# Reading a nanobody interface with PqqD, mutant by mutant

The target was coenzyme PQQ synthesis protein D (PqqD) from Ruminococcus: MKLDPRFLTHETKGEHYMISTSNTSFKGIVKNNETAAFIIECLKSDITESAVVDKLLAEYKDADRKTVERDVTNTISKLRSIGAINE

The starting binder was a 124-residue nanobody: DVQLVESGGGLVQAGGSLRLSCAASGFTLRDYIVYWGRQAPGKGREWVSGIFDDEGSTAYASSVKGRFTISRDNAKNTLYLQMNNLKPEDTALYYCARADDTPGTPMTFLRPHWGQGTQVTVSS

Co-folded model of the target and the binder:
Amino acid sequence: MKLDPRFLTHETKGEHYMISTSNTSFKGIVKNNETAAFIIECLKSDITESAVVDKLLAEYKDADRKTVERDVTNTISKLRSIGAINE
Amino acid sequence: DVQLVESGGGLVQAGGSLRLSCAASGFTLRDYIVYWGRQAPGKGREWVSGIFDDEGSTAYASSVKGRFTISRDNAKNTLYLQMNNLKPEDTALYYCARADDTPGTPMTFLRPHWGQGTQVTVSS
Repeated sequence: MKLDPRFLTHETKGEHYMISTSNTSFKGIVKNNETAAFIIECLKSDITESAVVDKLLAEYKDADRKTVERDVTNTISKLRSIGAINE
Repeated sequence: DVQLVESGGGLVQAGGSLRLSCAASGFTLRDYIVYWGRQAPGKGREWVSGIFDDEGSTAYASSVKGRFTISRDNAKNTLYLQMNNLKPEDTALYYCARADDTPGTPMTFLRPHWGQGTQVTVSS
């Protein structure tokens, strides 16, 4: 799975944004927290959901695997709902 | 009352230039993410360019990058879009928008507050 290239990312003042540029049901700007932004950066290359989980656990050493798995699944589900994921 | 009023549209030949204006009232333009969108006949609205509530960092859709320049004049509370080297495919109703922040979620969809639009028509 991979982030659809019609979605751009922008970071400023410690804030993380994603912009839908065209041809989606969502037409606007998404403000992402640190975790969502990390997941979206992983998705800029073709990657599996489990590989995203592994990357998060490597970056956030105190994180609980079950919590990370749930957060990754929920974030990817939300990205799919706005058309941001290419399978 | 938040209002955005677009102006500066018109008919122009391909290769020409126009400057669009968006006069904002009821809020301070500098404090918000503001952007231009456009809607061609029979198509959905697409994002064109935005200017952020930082030092004025900007982003552009790939279709307009290098031809369009977004700017703002904080003293006049006005957003601008300079459009150069216009093409027939740039023909659209152009809208400005303020992104309304919503509280406190991991992924927050910033809701647009749109103006009424100004028509740009580019003849071949």

The site spanned several target strands and neighboring loops and helices. The binder's CDR2 loop lay against target His10, Thr12, Lys13 and Tyr17, while CDR1 touched target Tyr17 and Ile29. CDR3 paired with the target backbone from Ile29 to Asn33 and reached the helix bearing Lys78, Leu79 and Ile82. Numbering is sequential along each chain, with no antibody scheme applied.

All structures and outcomes here were computed predictions about the interface, and none was measured. Each mutant was built on the running best, initially the starting binder, and only improvements were carried forward.

## 1. p.Pro106Gly

With p.Pro106Gly, predicted association was favored over the starting binder. Both residues made a backbone hydrogen bond from CDR3 to target Asn33, so that contact did not explain the gain. Removing the proline ring may have relaxed the loop. Gly106 was kept.

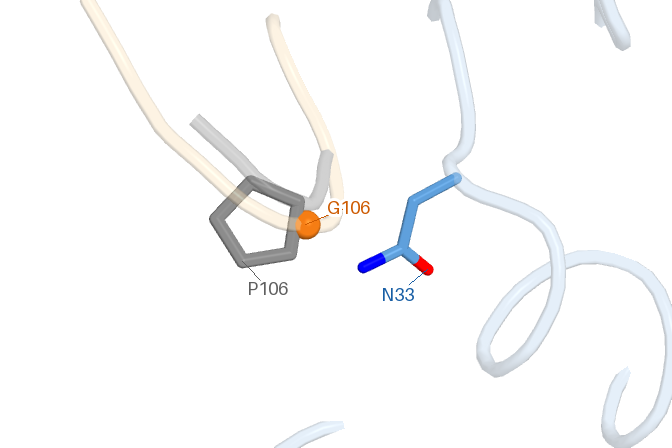
The p.Pro106Gly replacement beside target Asn33, with the old side chain gray, the new residue orange and the target blue. Throughout, dashed lines are the polar contacts of just the one model drawn; the text follows the consensus of the predictions, so the two can differ.

## 2. p.Gly106Asp and p.Leu110Trp

Applied together, p.Gly106Asp and p.Leu110Trp strongly disfavored predicted binding. Binder Gly106 had bonded to target Asn33, and binder Leu110 had held target Ile29 through backbone and side chain. The mutant could not be placed reliably. Tryptophan may have crowded the strand, but either replacement could have been responsible.

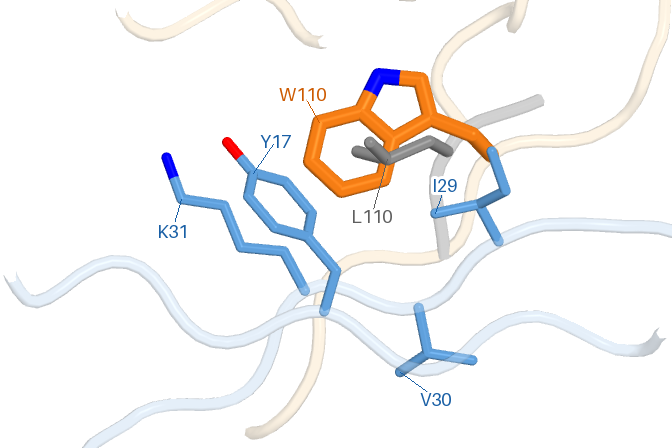
The p.Leu110Trp replacement with target Tyr17, Ile29, Val30 and Lys31.

## 3. p.Phe109Met

The p.Phe109Met replacement left modelled engagement comparable to the running best. In CDR3, phenylalanine had touched target Phe26, Val30 and Ile82, whereas methionine reached only Phe26. New packing of binder Leu110 against target Tyr17 and Lys31 may have compensated. The binder kept Phe109.

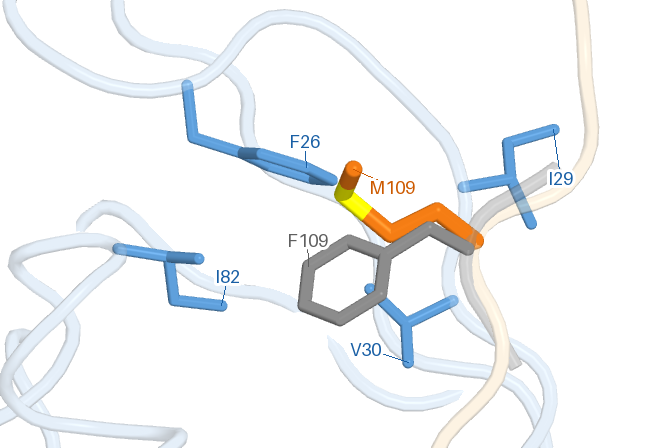
The p.Phe109Met replacement with target Phe26, Ile29, Val30 and Ile82.

## 4. p.Phe52Asn

After p.Phe52Asn, predicted affinity stood far below that of the running best. The CDR2 ring had rested against target His10, Thr12 and Tyr17, and without it no dependable pose emerged. A small, polar amide probably could not replace that broad packing surface.

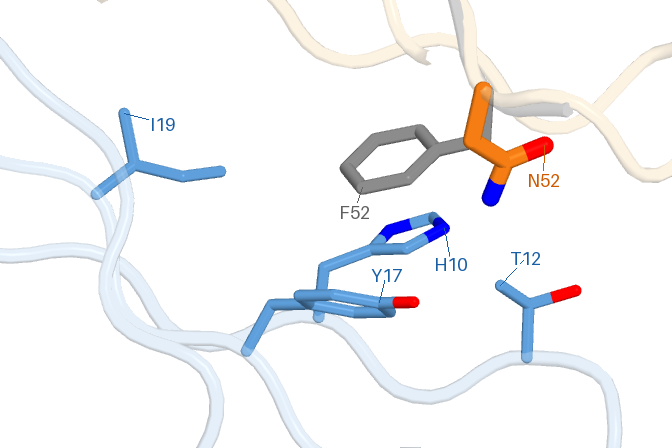
The p.Phe52Asn mutant laid onto the earlier pose, with target His10, Thr12, Tyr17 and Ile19.

## 5. p.Met107Ala

For the binder carrying p.Met107Ala, predicted association was disfavored relative to the running best. Methionine had extended from CDR3 to target Val30, Lys78 and Leu79, spanning strand and helix. Alanine, apparently too short, made no lasting contact. The binder also lost its salt bridge to target Lys31 and backbone bond to target Asn33.

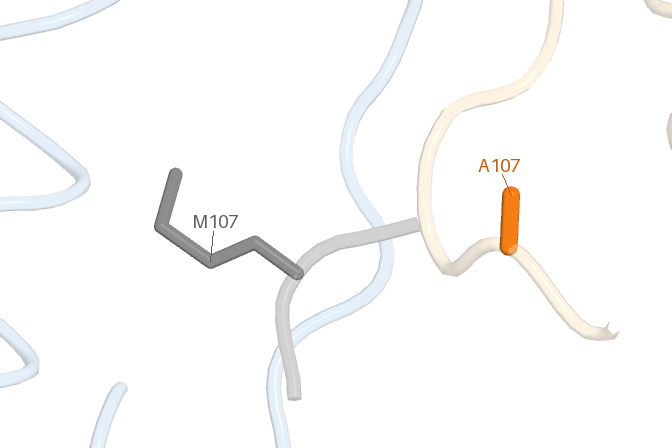
The p.Met107Ala replacement, with the old binder laid onto the new pose.

## 6. p.Ile33Met

Applied to the running best, p.Ile33Met disfavored predicted binding. This CDR1 side chain exchanged its contact with target Tyr17 for one with target Ile29. Both amino acids are hydrophobic, so isoleucine's compact, branched shape probably mattered.

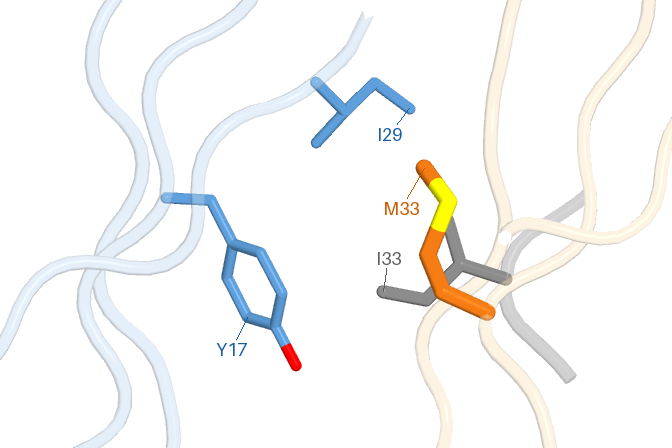
The p.Ile33Met replacement with target Tyr17 and Ile29.

## 7. p.Asp53Asn

With p.Asp53Asn, computed engagement was comparable to the running best. Either residue made a hydrogen bond from CDR2 to target Lys13. That bond involved the backbone, which may explain why the charge mattered little. The binder retained Asp53.

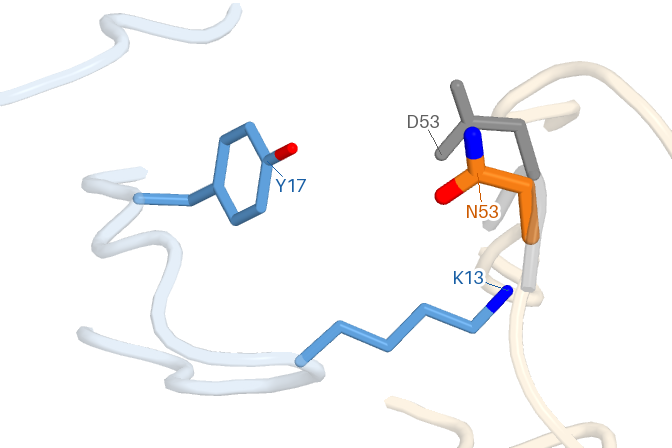
The p.Asp53Asn replacement with target Lys13 and Tyr17.

## 8. p.Met107Glu

Expected affinity after p.Met107Glu fell below that of the running best. Glutamate formed a salt bridge with target Lys78 but gave up methionine's packing against target Val30, Lys78 and Leu79. The backbone bond to target Asn33 also disappeared. As with alanine, losing nonpolar contact seemed costly, and a charge pair did not make up for it.

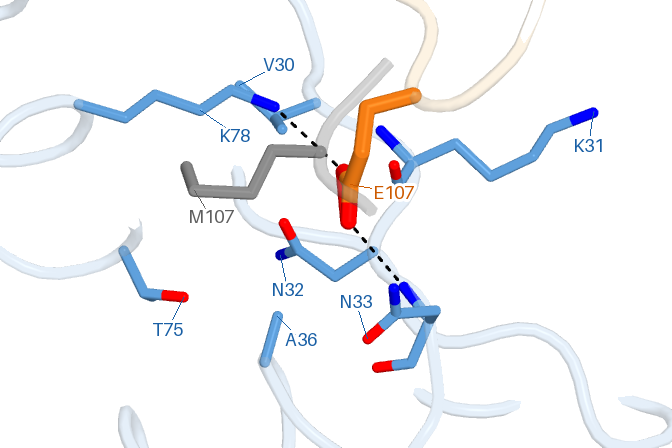
The p.Met107Glu replacement amid target residues including Val30, Asn33 and Lys78.

## 9. p.Phe52Gly

With p.Phe52Gly, predicted association was heavily disfavored relative to the running best. Glycine left no side chain to cover target His10, Thr12 and Tyr17, and the binder's placement became uncertain. This suggested that the earlier trouble with asparagine lay in losing the ring as much as in adding polarity.

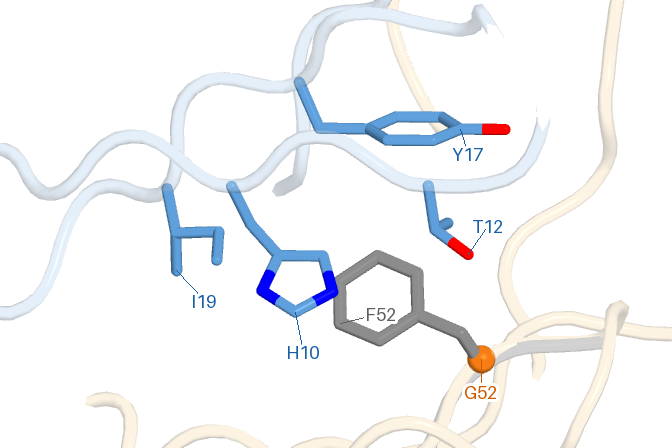
The p.Phe52Gly mutant laid onto the earlier pose, with target His10, Thr12, Tyr17 and Ile19.

## 10. p.Gly106Gln

Applied to the running best, p.Gly106Gln was predicted to be roughly binding-neutral. Glutamine preserved the backbone bond to target Asn33, packed against target Asn33 and Asp71, and hydrogen-bonded to target Asp71 and Thr75. The cost of ordering and desolvating a flexible polar chain may have cancelled those gains. Glycine stayed.

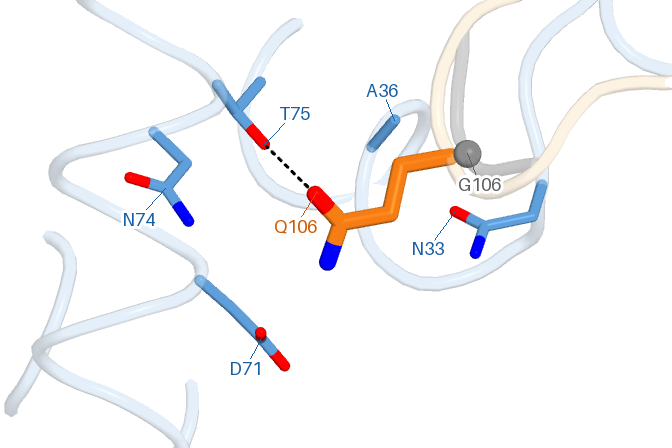
The p.Gly106Gln replacement near target residues including Asn33, Asp71 and Thr75.

## 11. p.Thr108Val

The p.Thr108Val replacement improved modelled engagement over the running best. The CDR3 backbone bond to target Lys31 persisted. Binder Phe52 gained packing with target Ile19, and binder Leu110 with target Lys31, although binder Asp101 lost its salt bridge to that lysine. Swapping a hydroxyl for a methyl preserved the branching that suits strands and may have helped nearby packing. Val108 was carried forward.

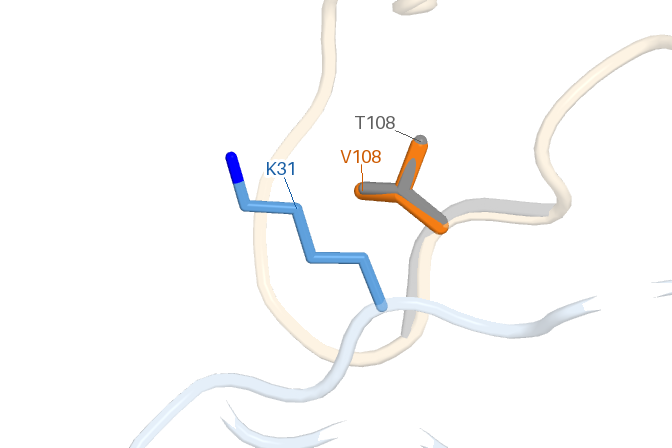
The p.Thr108Val replacement beside target Lys31.

## 12. p.Gly106Arg

After p.Gly106Arg, predicted affinity stood below that of the running best. Arginine kept the backbone bond to target Asn33, leaned against that residue and added a salt bridge to target Asp71. These contacts did not explain the decline, though confining such a long, charged chain may have been costly.

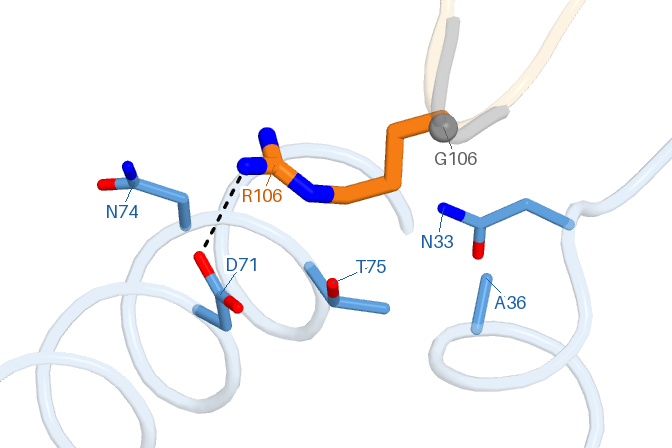
The p.Gly106Arg replacement near target residues including Asn33, Asp71 and Thr75.

## 13. p.Phe52His

For the binder carrying p.Phe52His, computed association was far less favorable than for the running best. Phenylalanine had covered target His10, Thr12, Tyr17 and Ile19, while histidine yielded no trustworthy arrangement. Aromaticity alone was apparently insufficient when the ring was smaller and more polar.

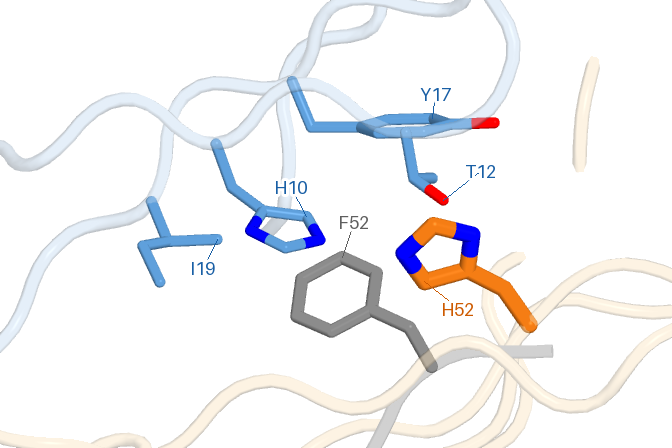
The p.Phe52His replacement with target His10, Thr12, Tyr17 and Ile19.

## 14. p.Glu55Asp and p.Pro103Gly

Together, p.Glu55Asp and p.Pro103Gly favored predicted binding over the running best. In CDR2, Glu55 had made no stable contact, but the shorter Asp55 packed against target Lys13 and formed a salt bridge with it. CDR3 position 103 had no steady partner before or after, although binder Asp101 regained its bridge to target Lys31. Better charge placement, a freer loop or both could have helped. Both replacements were kept.

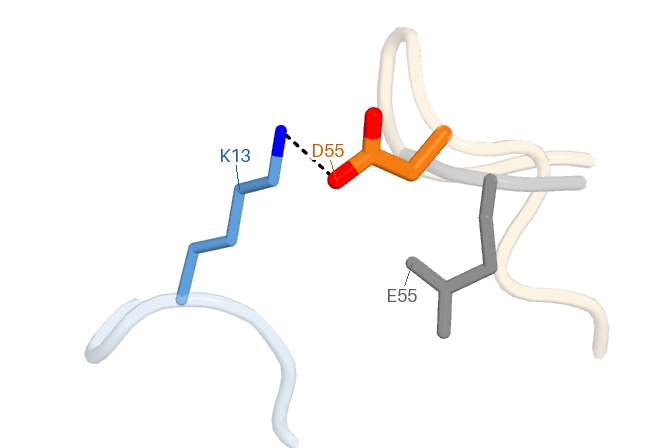
The p.Glu55Asp replacement beside target Lys13.

## 15. p.Tyr35Phe and p.Met107Ile

Combining p.Tyr35Phe and p.Met107Ile reduced modelled engagement relative to the running best. The CDR1 ring still touched target Ile29 without its hydroxyl. Binder Ile107 retained contact with target Val30 and Lys78 and added Ala36 and Thr75, but no longer reached Leu79. Branching may have fitted less well, though the missing hydroxyl could also have mattered.

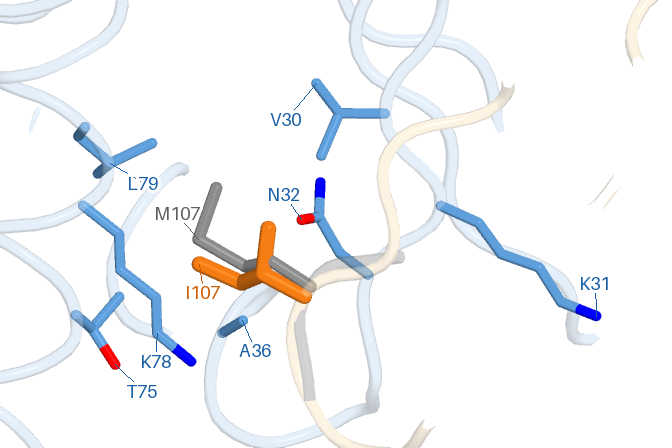
The p.Met107Ile replacement amid target residues including Val30, Ala36, Thr75, Lys78 and Leu79.

## 16. p.Ile33Leu and p.Ala59Leu

Expected affinity after p.Ile33Leu and p.Ala59Leu was below that of the running best. Binder Leu33 still touched target Tyr17 and added target Ile29. In CDR2, Ala59 had sat against target His10, whereas leucine only grazed target Leu8, His10 and Ile19. Binder Asp53 lost packing with target Thr12 and Lys13, suggesting a loop shift that could not be assigned to either replacement.

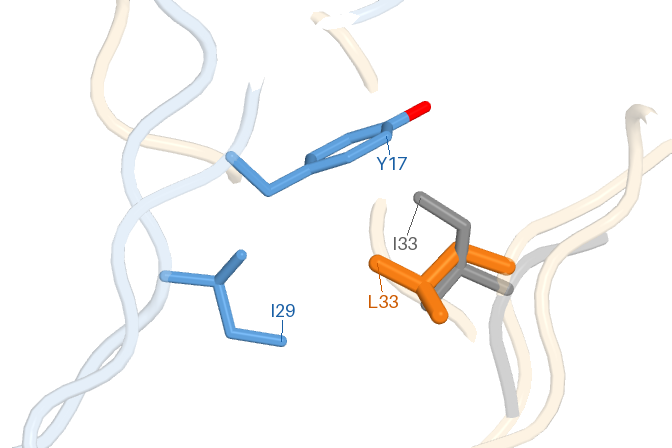
The p.Ile33Leu replacement with target Tyr17 and Ile29.

## 17. p.Ile33Tyr

With p.Ile33Tyr, predicted association was strongly disfavored relative to the running best. Like methionine, tyrosine contacted target Ile29 instead of Tyr17. Binder Phe52 gained target Thr12 but lost Ile19 and Ile29, and binder Asp53 lost its hydrogen bond to target Thr12. The bulky ring probably disturbed neighboring CDR2.

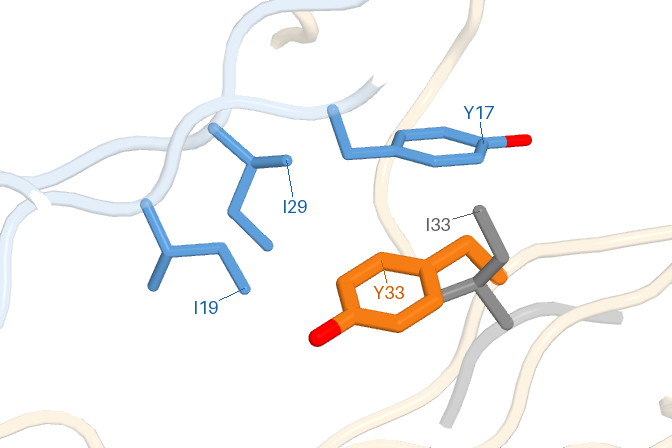
The p.Ile33Tyr replacement with target Tyr17, Ile19 and Ile29.

## The final design and what PqqD wanted

The overall best was mutant 14: DVQLVESGGGLVQAGGSLRLSCAASGFTLRDYIVYWGRQAPGKGREWVSGIFDDDGSTAYASSVKGRFTISRDNAKNTLYLQMNNLKPEDTALYYCARADDTGGTGMVFLRPHWGQGTQVTVSS

It carried p.Glu55Asp, p.Pro103Gly, p.Pro106Gly and p.Thr108Val. Its predicted binding was far better than that of the starting binder, with moderate confidence in the modelled interface.

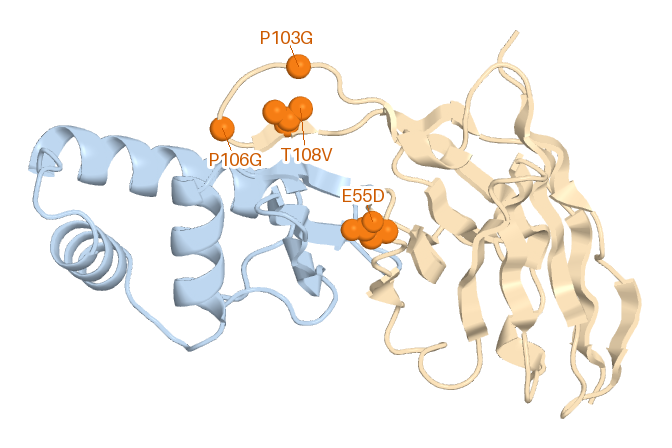
The final complex, with the target pale blue, the binder pale orange and side chains differing from the start as orange spheres.

The predictions favored well-fitted hydrophobic side chains on the binder: Phe52 on the target's His10 and Tyr17 patch, compact Ile33 against target Tyr17, and long, unbranched Met107 between target Val30 and Leu79. Binder position 109 accepted either phenylalanine or methionine.

They also favored CDR3 backbone pairing along target Ile29 to Asn33, with valine at binder position 108 and glycine or glutamine at 106. An acidic CDR2 faced target Lys13, although binder Asp55 was only tested together with Gly103.

In the binder, the predictions argued against small or polar residues at 52, methionine or tyrosine at 33, alanine or glutamate at 107, and proline or arginine at 106. An added salt bridge did not guarantee better predicted binding, particularly when it displaced nonpolar packing.